# Nanobody variants against Mediator subunit 18

Target, Mediator of RNA polymerase II transcription subunit 18 from Glomerellales: MYELFLTTLVDDDDIQAACSVLGGLCAMPAWQSLHRVLYFKGPGKPGGISNQTSIVKTPRKDIQMLWKDLHQQLSRQSYILQARYEVFKDKDFGPTAPEVDFNARPGTLRWTDFPDPPQVRSSVTQRKKTEIWDQRNLLSVMKDNNYQFKSEAIEETYQFFREDLANIRRELEGVFEFKTFDRRIHDTRVAVEMRNAPAPLPQVMTITDQR

Starting nanobody (VHH): QVQLQESGGGLVQAGGSLRLSCAASGGTSKLYLMAWFRQAPGKAREFAAGISVQYDMADYEDSVKGRFTISRDNAKNTMYLQMNSLKPEDTAVYYCAAGTATGWYDISDEDDYAYWGKGTQVTVSS

A model of the two together, with the target as the first chain:
């Protein structure tokens, strides 16, 4: 499935102001979520992905199709994969937080392709994306397929929705300067080149048409 | 404070094996990362192998993959580096490192490691 988006960077000190602007423009409070994201680098020789250890019960047909499609993508080229786990400030952090077995905890496997080449005079980014939710044994699947653990991030996300995305884009361009997607900041810096990495991943306010 | 003590270095012939140990003691901070870095004569210190304590997941520098194996003994709070098929290019001072960072970290980035041992010499002769 393809996603289309615009991106910009917002300094940490400006996040509250940005959320206030988006809340006003979208007439809604943010949908907040927090994820622990584990990044895995694929093997040098692409070999697809086997999900034998992630199958728990009767697999859904749509989930089987997602794994099949992902296998085809990962047979052609090596990628960075994400294992994503929703976490909660009051349960999963602090000195009394329990240790978590991430093979037992359900997570989302996320793959994104390299972005399509930018079109002339366009800052809109287009890329393929596959997400496979409610999967167990993801760490074992990564290990069994020779994916190497590289890094971890805690992502705090604030989402806002509005139906007339074309009109909201013009309003947002009055407040934000959207730039051509720089993979080094969002994907490459996080997943591949973590040596001397900057502070935690900036809060990127990406506009997507999600139905 | 956490103290790290390396052992197991020495002189070995090419093709031989060594096992390095790193014992962590002291301190009350939870360790999330442990790694071996190495510094060859005249070169910058570089990542060799590391392990995420929380996930028990290892990573290796490309030149040591398949030859080096990092492991941990949770009960002894000790990390090991099994080094097989050693080459003269593996000659270096090997440093044990440990990190307490949570949230954002990169297992191969020395800036994410707060505690360091004094190092142990590994010399591989031709």
């Amino acid at each position: 499935m393809y996603e289309l988006f615009l991106t910009t960077l917002v300094d940490d000190d400006d996040i509250q102001a940005a959320c206030s602007v988006l809340g006003g423009l979208c007439a809604m409070p943010a949908w907040q979520s927090l994820h622990r994201v584990l990044y895995f680098k694929g093997p040098g020789k692409p070999g697809g992905i086997s999900n034998q250890t992630s199958i728990v019960k009767t697999p859904r047909k749509d989930i089987q199709m997602l794994w099949k499609d992902l296998h085809q993508q990962l047979s052609r080229q090596s990628y960075i994969l994400q294992a994503r786990y929703e976490v909660f400030k009051d349960k999963d952090f602090g000195p009394t937080a329990p240790e978590v077995d991430f093979n037992a905890r359900p997570g989302t496997l996320r793959w994104t392709d390299f972005p399509d080449p930018p079109q002339v005079r366009s800052s809109v980014t287009q890329r393929k994306k596959t997400e496979i939710w409610d999967q167990r044994n993801l760490l074992s699947v990564m290990k069994d397929n020779n994916y190497q653990f590289k890094s971890e991030a805690i992502e705090e996300t604030y989402q806002f929705f509005r139906e007339d995305l074309a009109n909201i884009r013009r309003e947002l361009e009055g407040v934000f300067e959207f730039k051509t997607f720089d993979r080094r900041i969002h994907d490459t810096r996080v997943a591949v080149e973590m040596r001397n990495a900057p502070a935690p991943l900036p809060q990127v306010m990406t506009i997507t048409d999600q139905r | 404070q956490v103290q790290l003590q390396e052992s197991g270095g020495g002189l070995v012939q090419a093709g031989g094996s060594l096992r390095l140990s790193c014992a962590a003691s002291g301190g009350t901070s939870k360790l999330y990362l442990m790694a071996w870095f190495r510094q060859a004569p005249g070169k910058a210190r570089e990542f060799a192998a590391g392990i995420s304590v929380q996930y028990d997941m290892a990573d290796y520098e490309d030149s040591v993959k398949g030859r080096f194996t990092i492991s941990r003994d949770n009960a002894k709070n000790t990390m090991y580096l099994q080094m097989n098929s050693l080459k003269p290019e593996d000659t270096a001072v090997y440093y044990c490192a440990a990190g307490t960072a949570t949230g954002w970290y990169d297992i191969s980035d020395e800036d994410d490691y707060a505690y360091w041992g004094k190092g142990t010499q590994v010399t591989v002769s031709s």

The target site comprised strand residues R36, L38, F40, K41 and Q148 to I154, helix residues L139 and K143, and loop residues E99, F102, M194 and R195. Numbering was sequential along each chain, with no antibody scheme applied. Every structure and binding outcome here was a computed prediction, and none was measured.

## Binder position 58 and the CDR3 loop

The model suggested that A to T at position 58 left affinity about where it was. The starting nanobody had no reliable pose, and the new CDR2 threonine only grazed target Q148 and F149. The mutation was not kept.

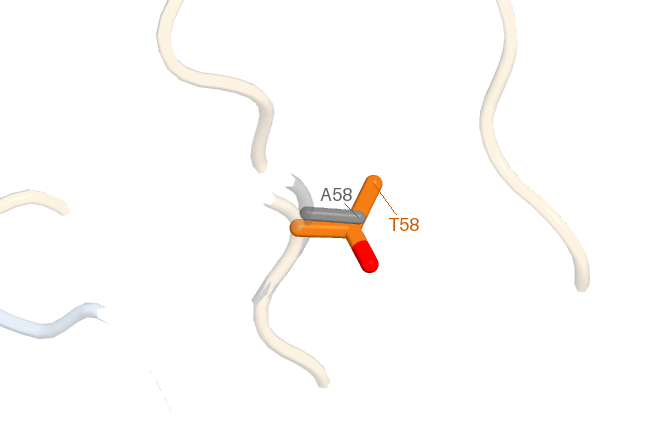
A to T at position 58, with the old side chain gray and the new one orange; target residues, blue in close-ups, were too distant to draw. In every panel, a dashed line is a polar contact in that particular model; the text counts only contacts that most of the models share.

For D to P at position 106, the predicted outcome was a loss against the start. Neither version settled on the target, so contacts offered no explanation.

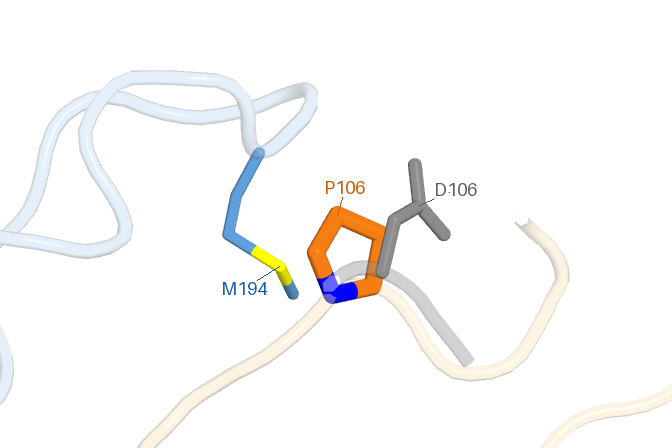
D to P at position 106 near target M194, with the old binder overlaid on the new pose.

S to N at position 108 left the computed stability of the complex essentially unchanged. The binder's placement remained uncertain, and the start was retained.

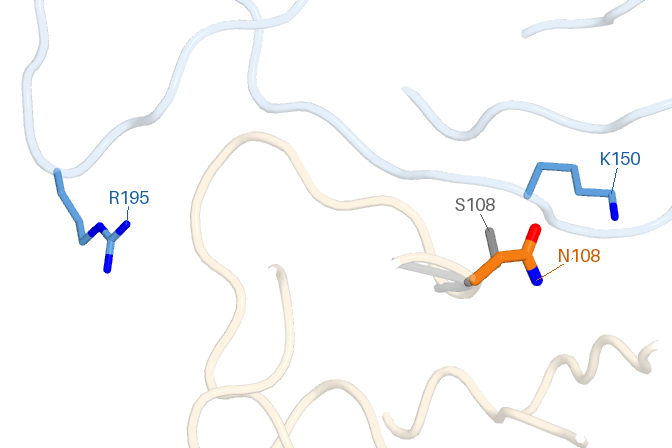
S to N at position 108, with target K150 and R195.

D to S at position 106 placed predicted binding far above the start, giving a new best design so far. A defined pose emerged, although the serine only brushed target K150 and S151. Proline had also removed the charge without helping, so the benefit may have required a small, neutral residue that left the backbone unconstrained.

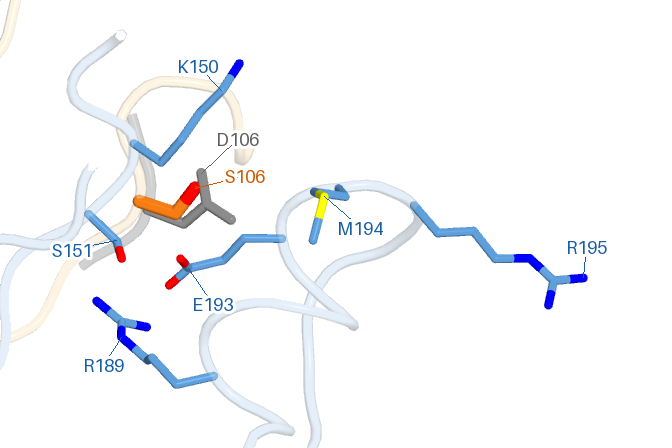
D to S at position 106, with target K150, S151 and E193.

With W to S at position 104, S to P at position 106 and D to K at position 111, modelled association was strongly disfavored. Binder W104 had rested against target A153 and L201, while binder D111 had no lasting partner. The pose became unreliable, possibly through proline's rigidity, though the three effects could not be separated.

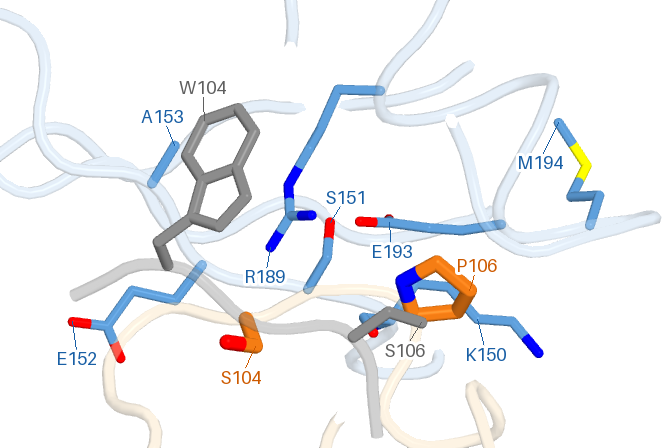
W to S at position 104 and S to P at position 106, overlaid on the earlier pose near target K150 to A153.

## CDR2 and the surface around target F149

The binder carrying M to L at position 57 matched the best design so far in predicted binding and was set aside. Leucine kept methionine's contacts with target F40, K143 and F149 but missed L139, and binder Y55 lost its packing against target F149. Either hydrophobic side chain appeared adequate.

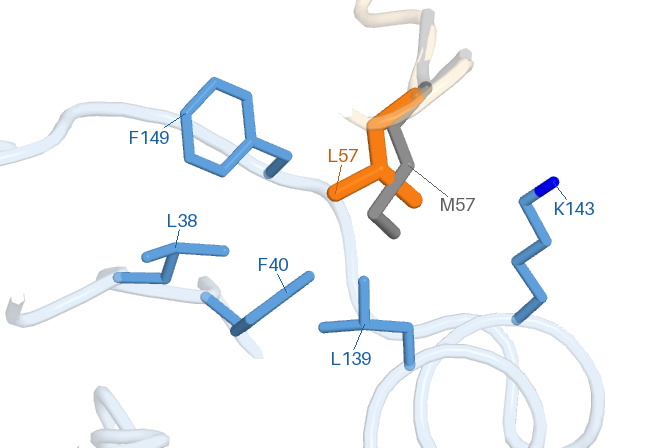
M to L at position 57, with target F40, L139, K143 and F149.

The model suggested that Y to G at position 55 left affinity far lower. The tyrosine had nestled among target L38, F102, L139, F149 and E152, hydrogen-bonding to E152. Glycine could neither cover that largely nonpolar patch nor supply the hydroxyl, which probably explained why no clear pose survived.

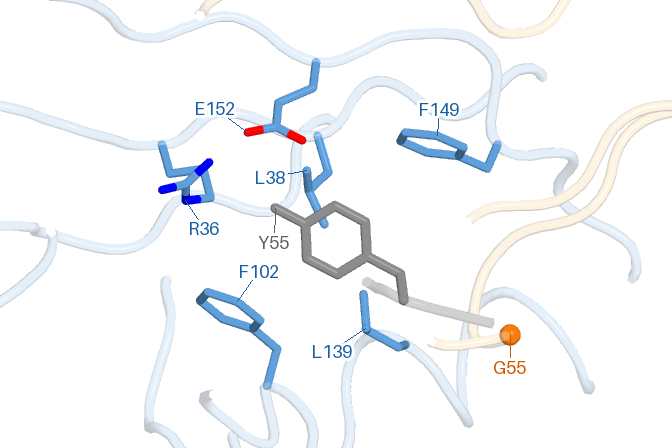
Y to G at position 55, overlaid on the earlier pose near target L38, F102, F149 and E152.

## The target strand from K150 to I154 and the periphery

For D to F at position 59, G to V at position 103 and D to Y at position 109, the predicted outcome was a large loss. Binder D59 had formed a salt bridge with target K150, and binder G103 a backbone hydrogen bond with target I154; position 109 had no steady contact. The variant could not be placed reliably, perhaps because it lacked the charge pair or crowded the strand.

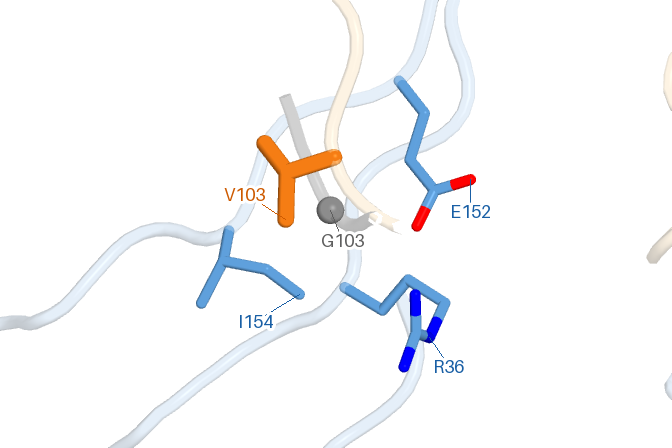
G to V at position 103, overlaid on the earlier pose near target R36, E152 and I154.

Together, Y to F at position 55, S to L at position 106 and I to L at position 107 greatly destabilized the modelled complex. No dependable pose remained. Phenylalanine lacked the hydroxyl for target E152, and the leucines may have disturbed the backbone hydrogen bond and packing between binder I107 and target K150. No single cause was isolated.

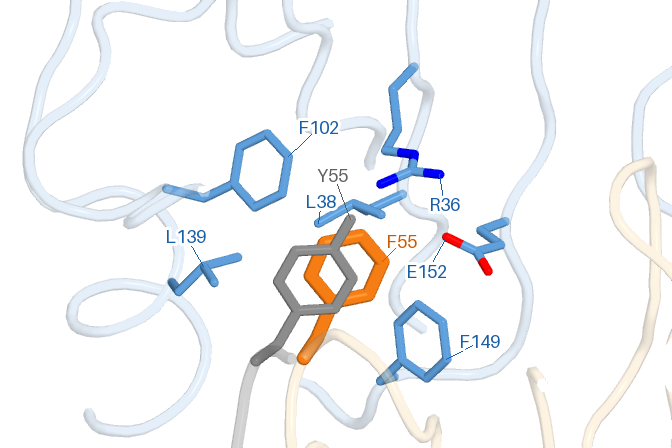
Y to F at position 55, with target L38, F102, F149 and E152.

K to I at position 30, S to N at position 108 and D to S at position 111 put predicted binding below the best design so far. The CDR1 lysine's salt bridge to target E99 disappeared, binder N108 only skimmed target M194, and position 111 stayed unengaged. The missing charge pair seemed the likeliest cost.

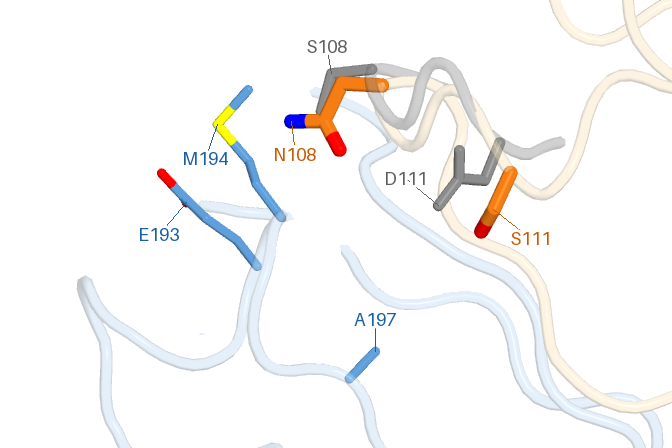
S to N at position 108 and D to S at position 111, with target E193, M194 and A197.

With W to T at position 104, computed association was favored, and this variant became the best design so far. Threonine gave up target L201 but kept A153 and added a hydrogen bond to the I154 backbone. Binder I107 shifted its packing from target K150 to F149. A short hydroxyl-bearing side chain may have suited this strand better than a bulky ring.

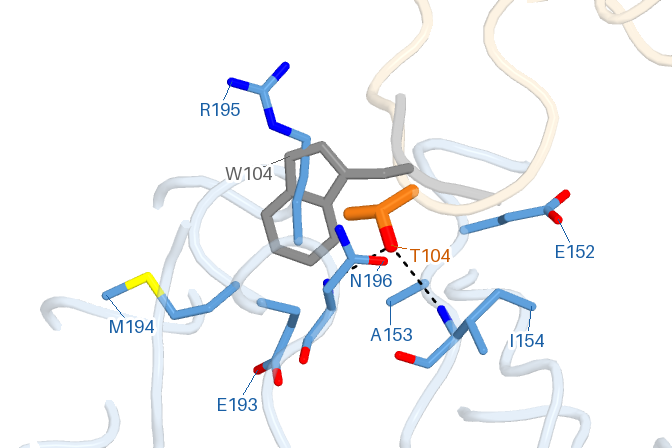
W to T at position 104, with target E152, A153 and I154.

## CDR2 and CDR3 around target K143, F149 and K150

The binder carrying S to D at position 52 fell far short of the best design so far in predicted binding. Serine had sat against target F149, whereas the aspartate variant found no convincing pose. Burying a carboxylate beside an aromatic ring was probably costly.

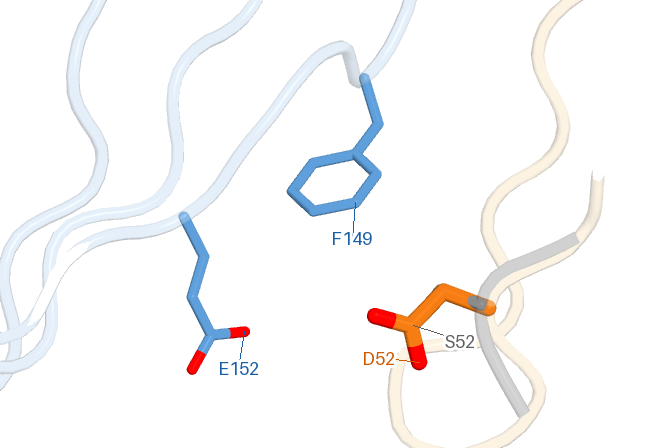
S to D at position 52, overlaid on the earlier pose near target F149 and E152.

The model suggested that Q to T at position 54, Y to F at position 55 and S to D at position 106 left affinity far lower. The glutamine had only lightly touched target R36, F102 and E152. The loss of a defined pose more plausibly reflected the missing tyrosine hydroxyl, the restored aspartate, or both.

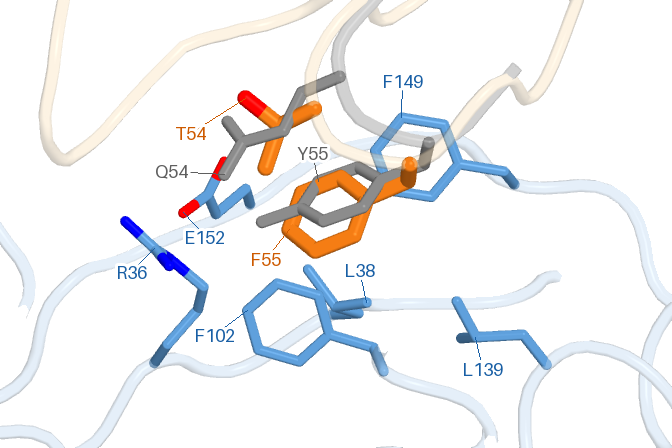
Y to F at position 55 and Q to T at position 54, with target R36, F102 and E152.

For Q to R at position 54, M to L at position 57 and D to T at position 112, the predicted outcome was a gain, and all three were carried forward. The arginine lay near the like charge of target R36, the leucine traded target L139 for K143 while keeping F40 and F149, and position 112 still had no lasting contact. These contacts did not readily explain the gain.

Elsewhere, binder D56 gained a salt bridge with target K143, binder K65 and I107 gained packing against target Q148 and K150 respectively, and binder G103 lost its backbone bond to target I154. This wider adjustment may have helped, but no single mutation could be credited.

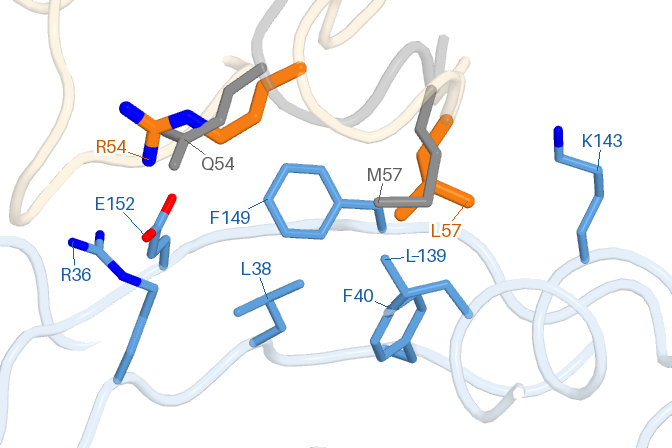
M to L at position 57 and Q to R at position 54, with target R36, F40, K143 and F149.

S to Y at position 52 strongly destabilized the predicted complex. Tyrosine still met target F149, but the pose shifted, probably to accommodate its bulk. Binder Y32 gained contacts with target E152, and binder R54 with target F102, while binder D56 and D59 lost their salt bridges to target K143 and K150.

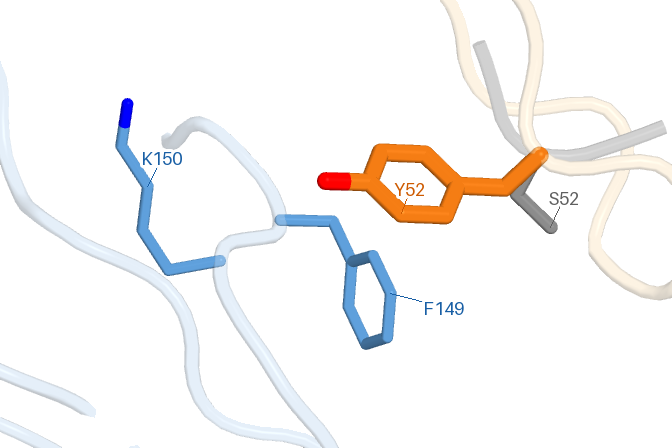
S to Y at position 52, with target F149 and K150.

L to R at position 57 placed computed binding far below the best design so far. Leucine had lain against target F40, K143 and F149, and arginine left the pose unresolved. A positive charge likely fitted poorly among two aromatic rings and a lysine.

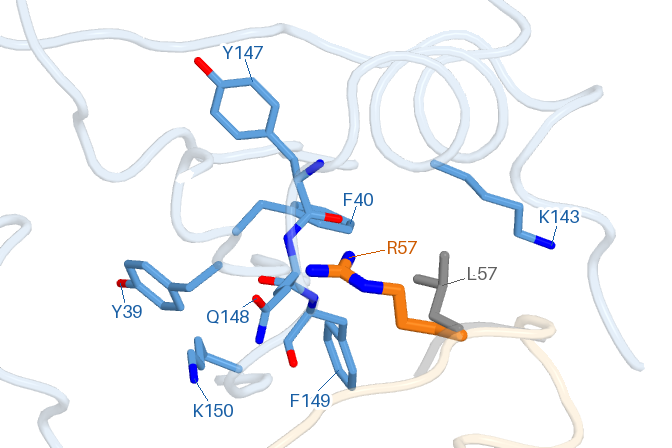
L to R at position 57, overlaid on the earlier pose near target F40, K143 and F149.

With S to M at position 52, I to W at position 107 and D to W at position 111, predicted association was heavily disfavored. Binder S52 and I107 had both touched target F149, the isoleucine also holding target K150, while position 111 had been free. No trustworthy pose remained, suggesting crowding around target F149.

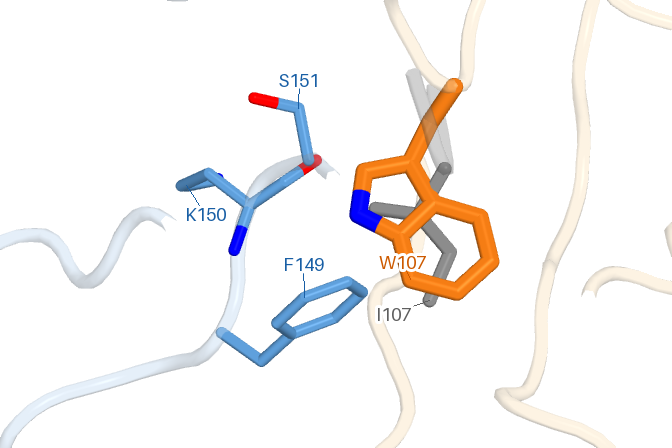
I to W at position 107, with target F149, K150 and S151.

The binder carrying D to S at position 111 roughly equalled the best design so far in modelled binding and was not adopted. Serine reached target P198 where aspartate had no steady partner, but this peripheral contact apparently added little.

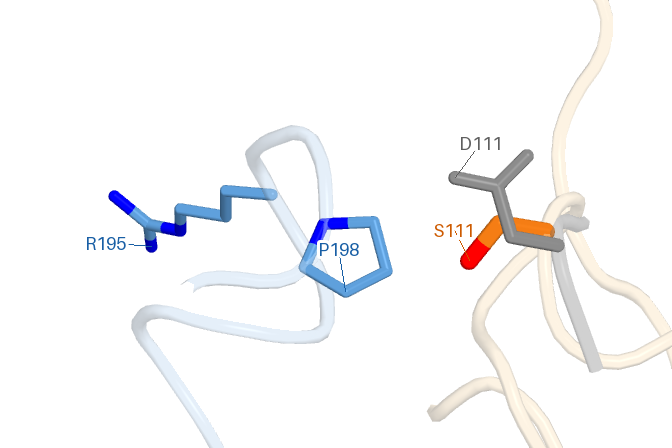
D to S at position 111, with target R195 and P198.

## The whole interface

The best design overall carried Q to R at position 54, M to L at position 57, W to T at position 104, D to S at position 106 and D to T at position 112. It was predicted to bind far better than the start, with moderate confidence in its interface.

Final nanobody: QVQLQESGGGLVQAGGSLRLSCAASGGTSKLYLMAWFRQAPGKAREFAAGISVRYDLADYEDSVKGRFTISRDNAKNTMYLQMNSLKPEDTAVYYCAAGTATGTYSISDEDTYAYWGKGTQVTVSS

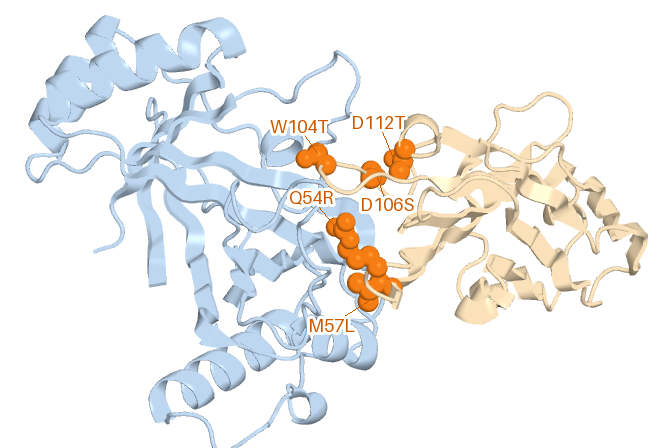
The final complex, with the target pale blue, the binder pale orange and side chains that differed from the start as orange spheres.

The predictions favored a binder that covered target F149 and its hydrophobic neighbors with CDR2, using a small serine at position 52, tyrosine at 55, and leucine or methionine at 57. They also favored CDR3 running along the target strand: binder Y105 and I107 packed against target F149 and paired backbones with target E152 and K150, binder T104 hydrogen-bonded to target I154, and position 106 held a small, neutral serine. Around this core, binder K30, D56 and D59 supplied opposite charges to target E99, K143 and K150, although none was mutated alone.

The predictions argued against aspartate or bulk at binder position 52, removing the tyrosine at 55, positive charge at 57, and aspartate or proline at 106. Less directly, they also warned against giving up the salt bridges or enlarging the residue at 107.